Biochemist: The target is a bacterial NAD(P)-dependent oxidoreductase of the short-chain dehydrogenase/reductase family.

Its sequence is: MTKALLPELKKANGAKVVQITSRAHWFSPFHFGDPNFIDTPYDKWVAYGQSKTAVSLLSVALDELYKKDNIRSFAVHPGSIVTNLSHNLTDEELSEMGAINKNGERGYDSYNNEHKTIKEGAATIVWCAVSQQLAGYGGVYCENGDIAPIATDDTDRIGVKPWAIDKEAAHTLWEETPLLFK

The starting 74-residue minibinder is: MSFLEASERAIEKGGTIFVFPDKDNPNAVKELIVVEEDGNAFRVTVDDANEVTTLTPYTVEALSDERRRRIFGV

A model of the two together, with the target as the first chain:
Amino acid sequence: MTKALLPELKKANGAKVVQITSRAHWFSPFHFGDPNFIDTPYDKWVAYGQSKTAVSLLSVALDELYKKDNIRSFAVHPGSIVTNLSHNLTDEELSEMGAINKNGERGYDSYNNEHKTIKEGAATIVWCAVSQQLAGYGGVYCENGDIAPIATDDTDRIGVKPWAIDKEAAHTLWEETPLLFK
Amino acid sequence: MSFLEASERAIEKGGTIFVFPDKDNPNAVKELIVVEEDGNAFRVTVDDANEVTTLTPYTVEALSDERRRRIFGV
């Protein structure tokens, strides 16, 4: 998909690509040996985590390959947003994540840097697209209106796992992507 | 549709936002192309004040059937 737009992106001389990743990348690295779970048990959370890790890795690869053409690429975690989560989850699963409020409705009881409204999530995307603070950067994972640090504490839900920004993995995934989507 | 609203839609629908700068002012956005995971695509254009002037299905007007097939595989 991005490859089909490369001629127009190169011609623009300053284009950016913003892809939607997720905190869910914490659930799993990309499984190069068995990405379709042929030899391992399928788990919807691991599969979702792998897909979001892949989005981040493809963003890294895109930036590395095309920054010479003045194309910068970013992966954005917009926050844990109930409407985004509810497409694939039961009410029981949403409740376990705290996404059912005290009135029994889909939503959080309180909002913070991780639990966000749709408008707050969109602000991080806009920041990645237009902010001059990102001048000279690309191939980075963004959250909360900033470039994310490397995650060092599994309990604080801050940062990016190293496996989602590893440049060697990103290159390998970019080379293997046509074979994975046949 | 505003830039913020296009971003909200990308969160809900999944997808990729392609950002094209104004050639005369590289700090300003000329247009966006939003490509959703379901293959829908939208073009959002902005005026000189960085405000949205139009929202059109970019793939309908700016992408031929051939380009749509290359982008969306249909």

Where does it sit?

Structural biologist: The binder's first strand pairs with the target strand around K16 and V18, and its first helix lies against the target helix containing I118, A122 and V126. All structures and outcomes here come from a prediction model, so real binding may differ.

Biochemist: The first round changes P to M at position 21 of the binder. What happens?

Structural biologist: This first-strand proline rests against target G14. The variant is predicted to bind better and becomes the running best. Methionine keeps that contact and adds a backbone hydrogen bond to G14, so it may help by combining nonpolar packing with the backbone NH that proline lacks.

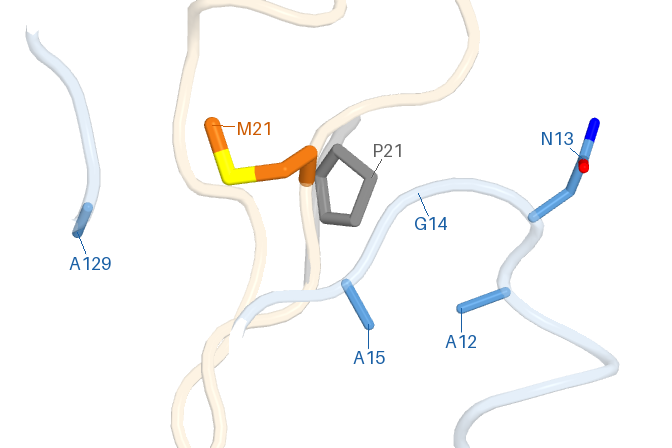
P to M at position 21, with the old side chain gray, the new one orange, and target residues including G14 and A129 blue. Only one of the repeated predictions is pictured each time, with dashes for its possible hydrogen bonds; only those that persist from model to model count as bonds in the text.

Biochemist: What about A to S at position 10, F to L at 20 and D to K at 24?

Structural biologist: Helix residue A10 grazes target I20, strand residue F20 contacts target E8, L9 and A12, and loop residue D24 has no steady partner. Predicted binding is tighter, so all three carry forward. The binder shifts, with L20 keeping L9 and A12 and the other two gaining nothing. Leucine may fit that patch better, but its effect is not isolated.

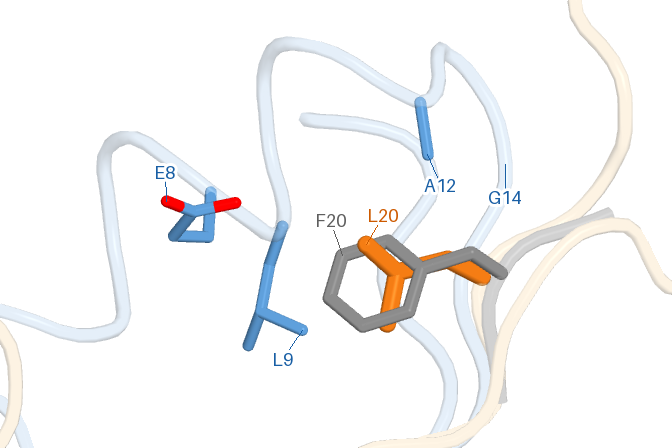
F to L at position 20, beside target E8, L9 and A12.

Biochemist: And L to T at position 4, I to M at 17 and R to Q at 70?

Structural biologist: Helix residue L4 meets target A122, I17 pairs with the backbone of target V18, and second-helix R70 has no stable contact. This design is inferior by the score. In a shifted pose, M17 keeps the pairing and Q70 stays free, while T4 only skims target A122 and V126. Lost hydrophobic packing could be responsible.

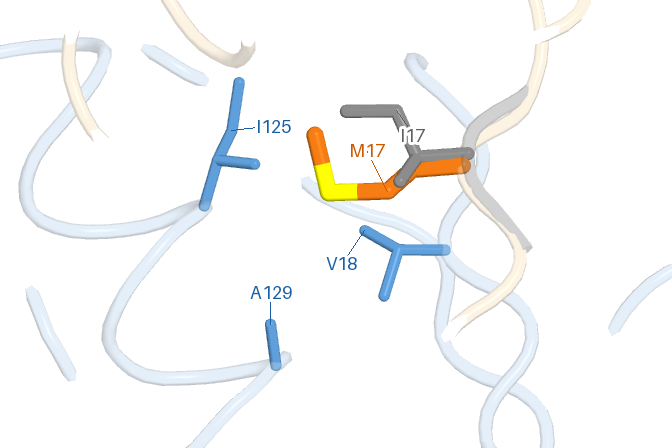
I to M at position 17, near target V18, I125 and A129.

Biochemist: How do F to V at position 18 and R to L at 67 fare?

Structural biologist: Strand residue F18 nestles against target L5, L9 and V17, while second-helix R67 lacks a partner. The pair is predicted to bind far more weakly. Valine reaches only L9, L67 brushes target E8 and L9, and neighbouring strand contacts disappear as the binder moves. Valine is probably too small for this hydrophobic patch.

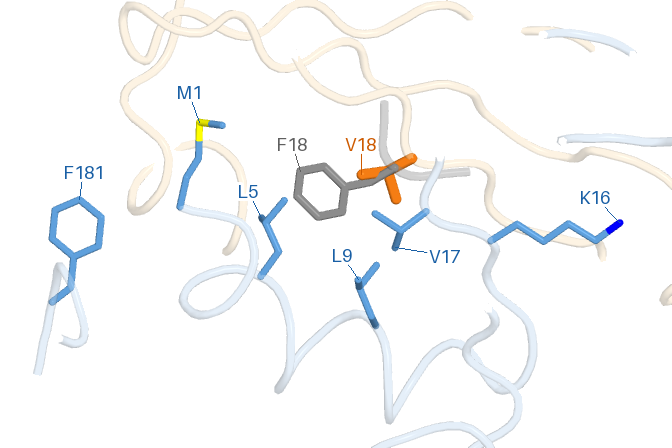
F to V at position 18, with target L5, L9 and V17.

Biochemist: Next comes E to D at position 37, with I to K at 71.

Structural biologist: Loop residue E37 just reaches target K52, and second-helix I71 leans on target L5. Predicted binding is about the same, so the running best stands. Both contacts vanish, but in the new pose binder Y58 meets target L5 and binder V60 meets target M1, perhaps compensating.

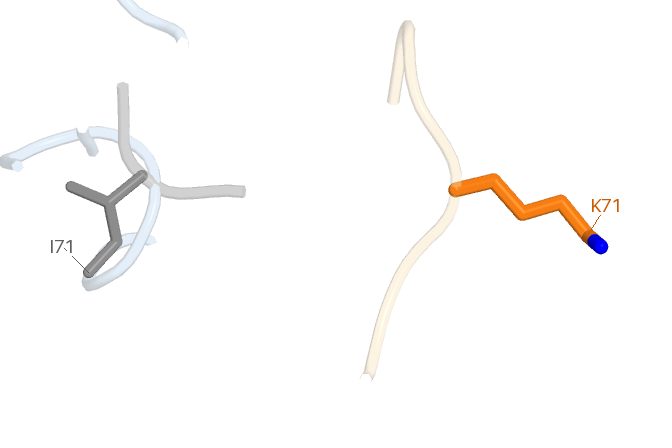
I to K at position 71, with the old binder laid onto the new pose.

Biochemist: What of L to D at position 4, K to T at 23 and V to L at 35?

Structural biologist: L4 contacts target A122, loop residue K23 is unengaged, and second-strand V35 touches target M1. The variant is predicted to bind worse. The pose shifts, T23 makes a backbone hydrogen bond with target N13, and L35 retains M1, but D4 hardly reaches the target helix. As with threonine, a polar group may suit that nonpolar surface poorly.

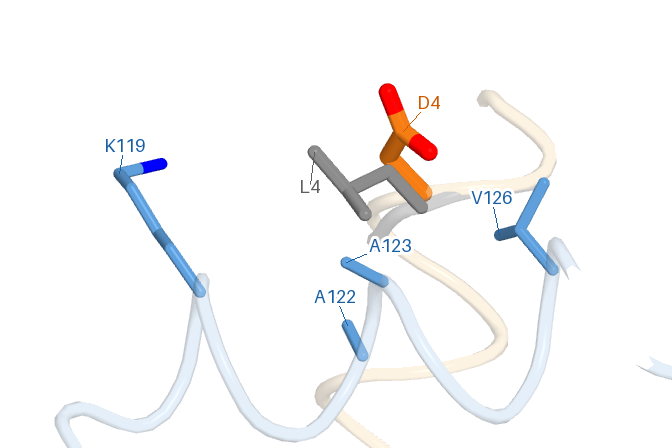
L to D at position 4, facing target A122 and V126.

Biochemist: And M to T at position 21?

Structural biologist: M21 has both packing and a backbone hydrogen bond with target G14. Threonine is predicted to bind far worse. It keeps that bond and adds others to the backbone of target N13 and G14, yet loses the packing. Nonpolar contact seems more valuable here than extra hydrogen bonds.

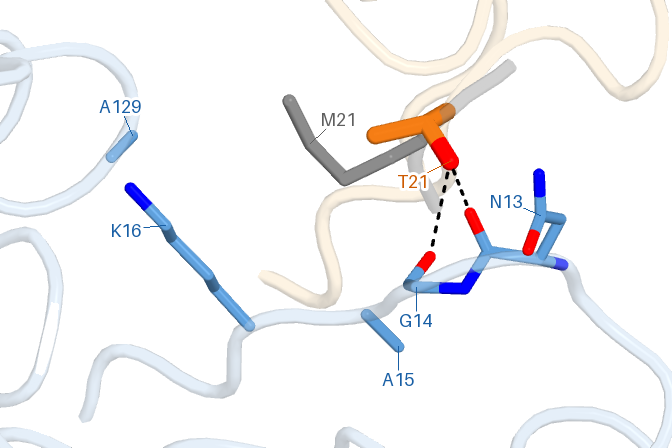
M to T at position 21, alongside target N13 and G14.

Biochemist: What follows from M to P at position 21 with T to I at 59?

Structural biologist: M21 engages target G14 as before, and fourth-strand T59 has no lasting contact. The result is superior by the score and becomes the running best. The binder repositions, with P21 losing the backbone bond but touching target A12 and G14, and I59 reaching target A123 and V126. Since methionine alone beats proline in the first round, isoleucine's hydrophobic contact is the likelier benefit.

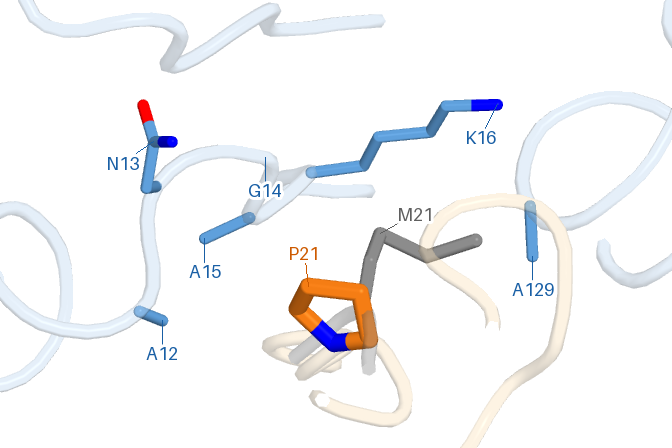
M to P at position 21, near target A12 and G14.

Biochemist: Then E to D at position 12 and I to T at 59?

Structural biologist: Helix residue E12 lies against target I118, and I59 against target A123 and V126. Binding is predicted to be weaker. The shorter D12 merely brushes target T83 and N84, and T59 disengages. Either loss could account for it.

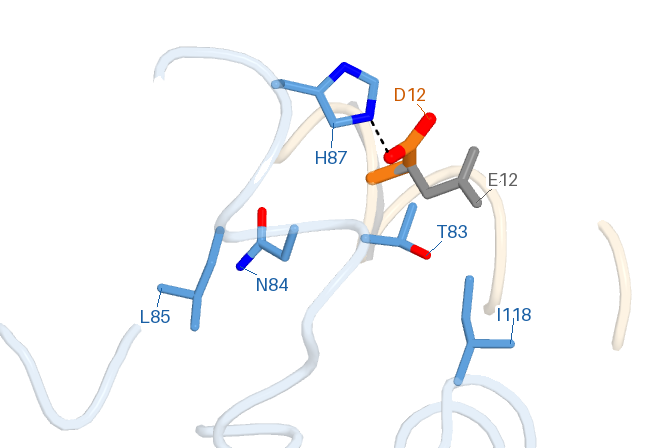
E to D at position 12, with target T83, N84 and I118.

Biochemist: How about S to A at position 10, L to F at 20 and I to T at 59?

Structural biologist: S10 now sits against target I20, L20 lightly touches target E8, L9, A12 and A15, and I59 holds its helix contacts. This combination is far inferior by the score. Although F20 makes fuller contact in the altered pose, A10 loosens, T59 lets go, and binder R43 loses a salt bridge to target E8. Threonine 59 is again a suspect, though never tested alone.

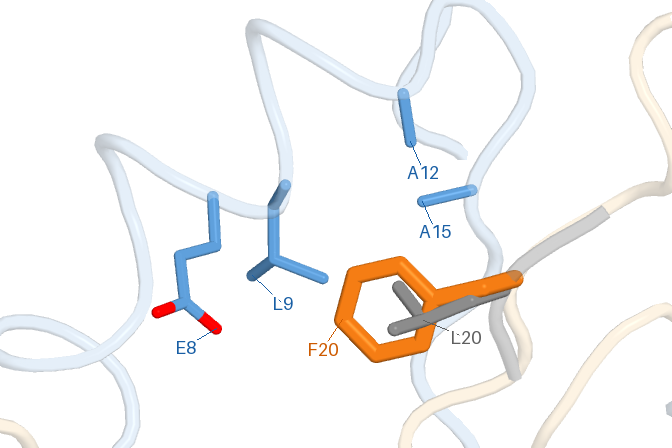
L to F at position 20, beside target E8, L9 and A12.

Biochemist: What does S to T at position 64 do?

Structural biologist: This loop serine has no steady target contact. Predicted binding is essentially unchanged, and the substitution is not kept. Threonine finds no partner either, which probably explains the indifference.

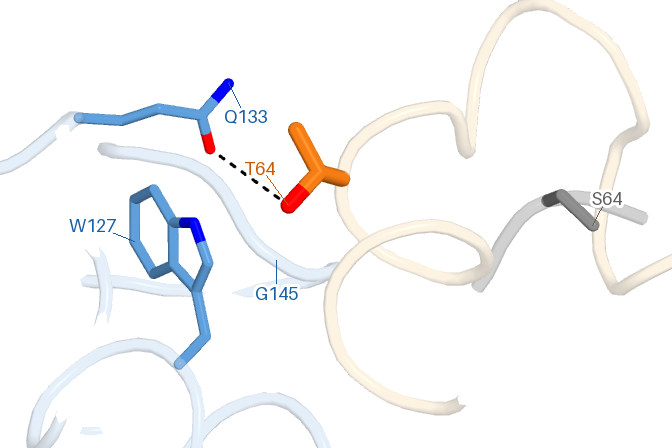
S to T at position 64, with the old binder overlaid on the new pose near target W127, Q133 and G145.

Biochemist: And R to E at position 9, E to L at 31 and D to E at 38?

Structural biologist: Helix residue R9 and third-strand D38 are unengaged, while second-strand E31 sits near the like-charged target E8. The design is predicted to bind far more tightly and becomes the running best. As the binder resettles, E9 meets target L85, L31 grazes target A129 and E38 stays free. The binder's own E8 gains target T83 and a hydrogen bond to the backbone of N84. Relieved repulsion and these loop contacts may both contribute.

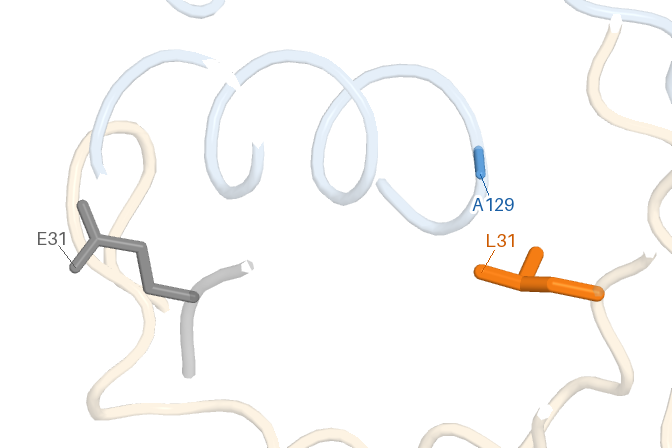
E to L at position 31, with the old binder overlaid on the new pose near target A129.

Biochemist: What about E to Q at position 37?

Structural biologist: E37 now makes only glancing contact with target M1. Predicted binding is far worse. Q37 has no steady partner, and the binder shifts, losing packing at its positions 7, 12 and 20. The negative charge may matter, since aspartate is tolerated in an earlier round, but the local contacts do not explain so large an effect.

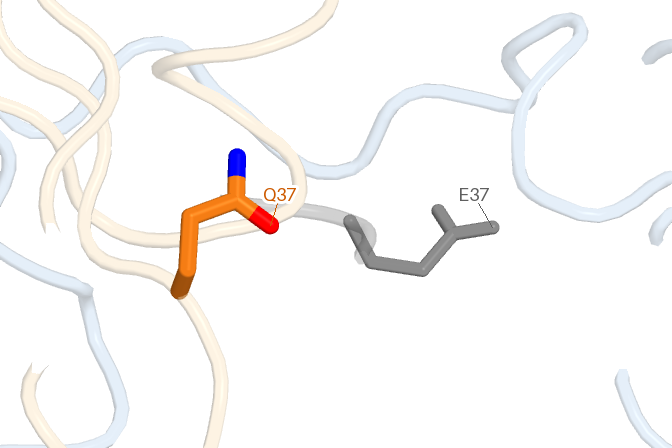
E to Q at position 37, with the old binder laid onto the new pose.

Biochemist: How do E to I at position 12 and I to R at 71 compare?

Structural biologist: E12 hydrogen-bonds to target T83 and touches L85, while I71 skims target E8. By the score, the variant is far inferior. I12 instead meets target I81, G121 and A122, R71 is unengaged, and binder positions 4, 7 and 8 lose contacts. Removing a polar anchor may let the helix slip.

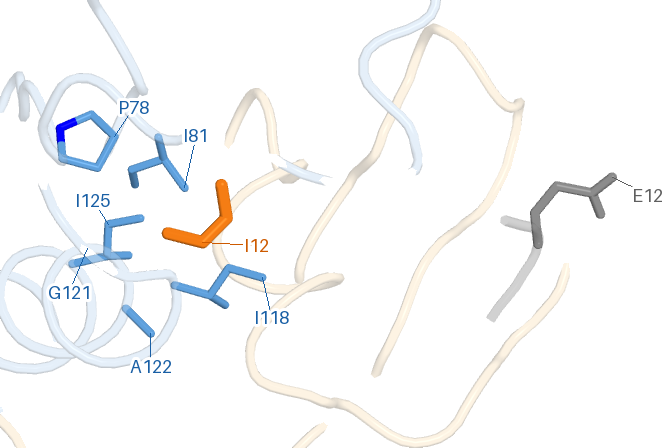
E to I at position 12, with the old binder overlaid on the new pose near target I81, G121 and A122.

Biochemist: And S to V at position 7 with E to A at 37?

Structural biologist: Helix residue S7 rests on target A122, and E37 brushes target M1. This pair is predicted to bind far more weakly. V7 keeps A122 and A37 has no partner, while the pose changes and binder I11, L32 and V46 lose contacts. Valine may crowd the helix interface, but losing the charge at 37 could suffice.

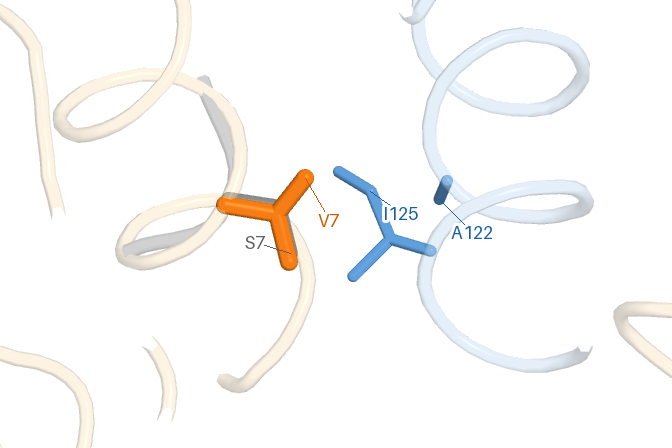
S to V at position 7, facing target A122 and I125.

Biochemist: Which design is best overall?

Structural biologist: The one from round twelve, predicted to bind far better than the start. It carries E9, S10, L20, K24, L31, E38 and I59, with proline restored at 21.

Its sequence is: MSFLEASEESIEKGGTIFVLPDKKNPNAVKLLIVVEEEGNAFRVTVDDANEVTTLTPYIVEALSDERRRRIFGV

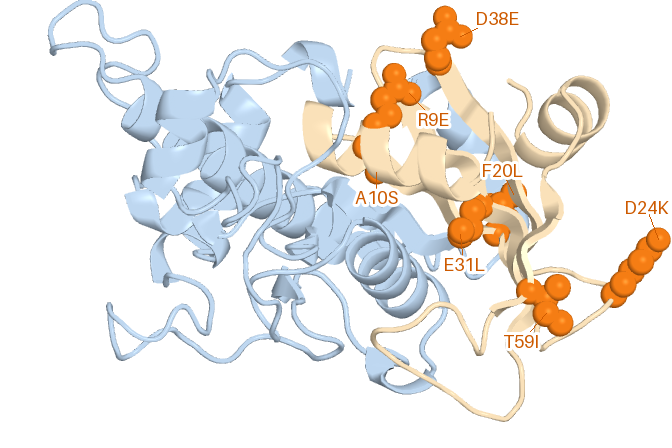
The final complex, with the target pale blue, the binder pale orange and side chains that differ from the start as orange spheres.

Biochemist: So what does this target want from a binder?

Structural biologist: The predictions favor a strand paired through binder positions 15, 17 and 19, with a large hydrophobic residue at 18 covering target L5, L9 and V17, and proline or methionine at 21. On the helix, they favor nonpolar F3, L4 and I11, possibly a small residue at 7, and glutamates at 8, 9 and 12 against the target's T83 to L85 loop. Isoleucine at 59 accompanies better designs, although it is outside the final interface.

They disfavor threonine at 21 and neutralizing 37 and, less certainly, polar residues at 4, a small residue at 18 and an acid at 31 near target E8.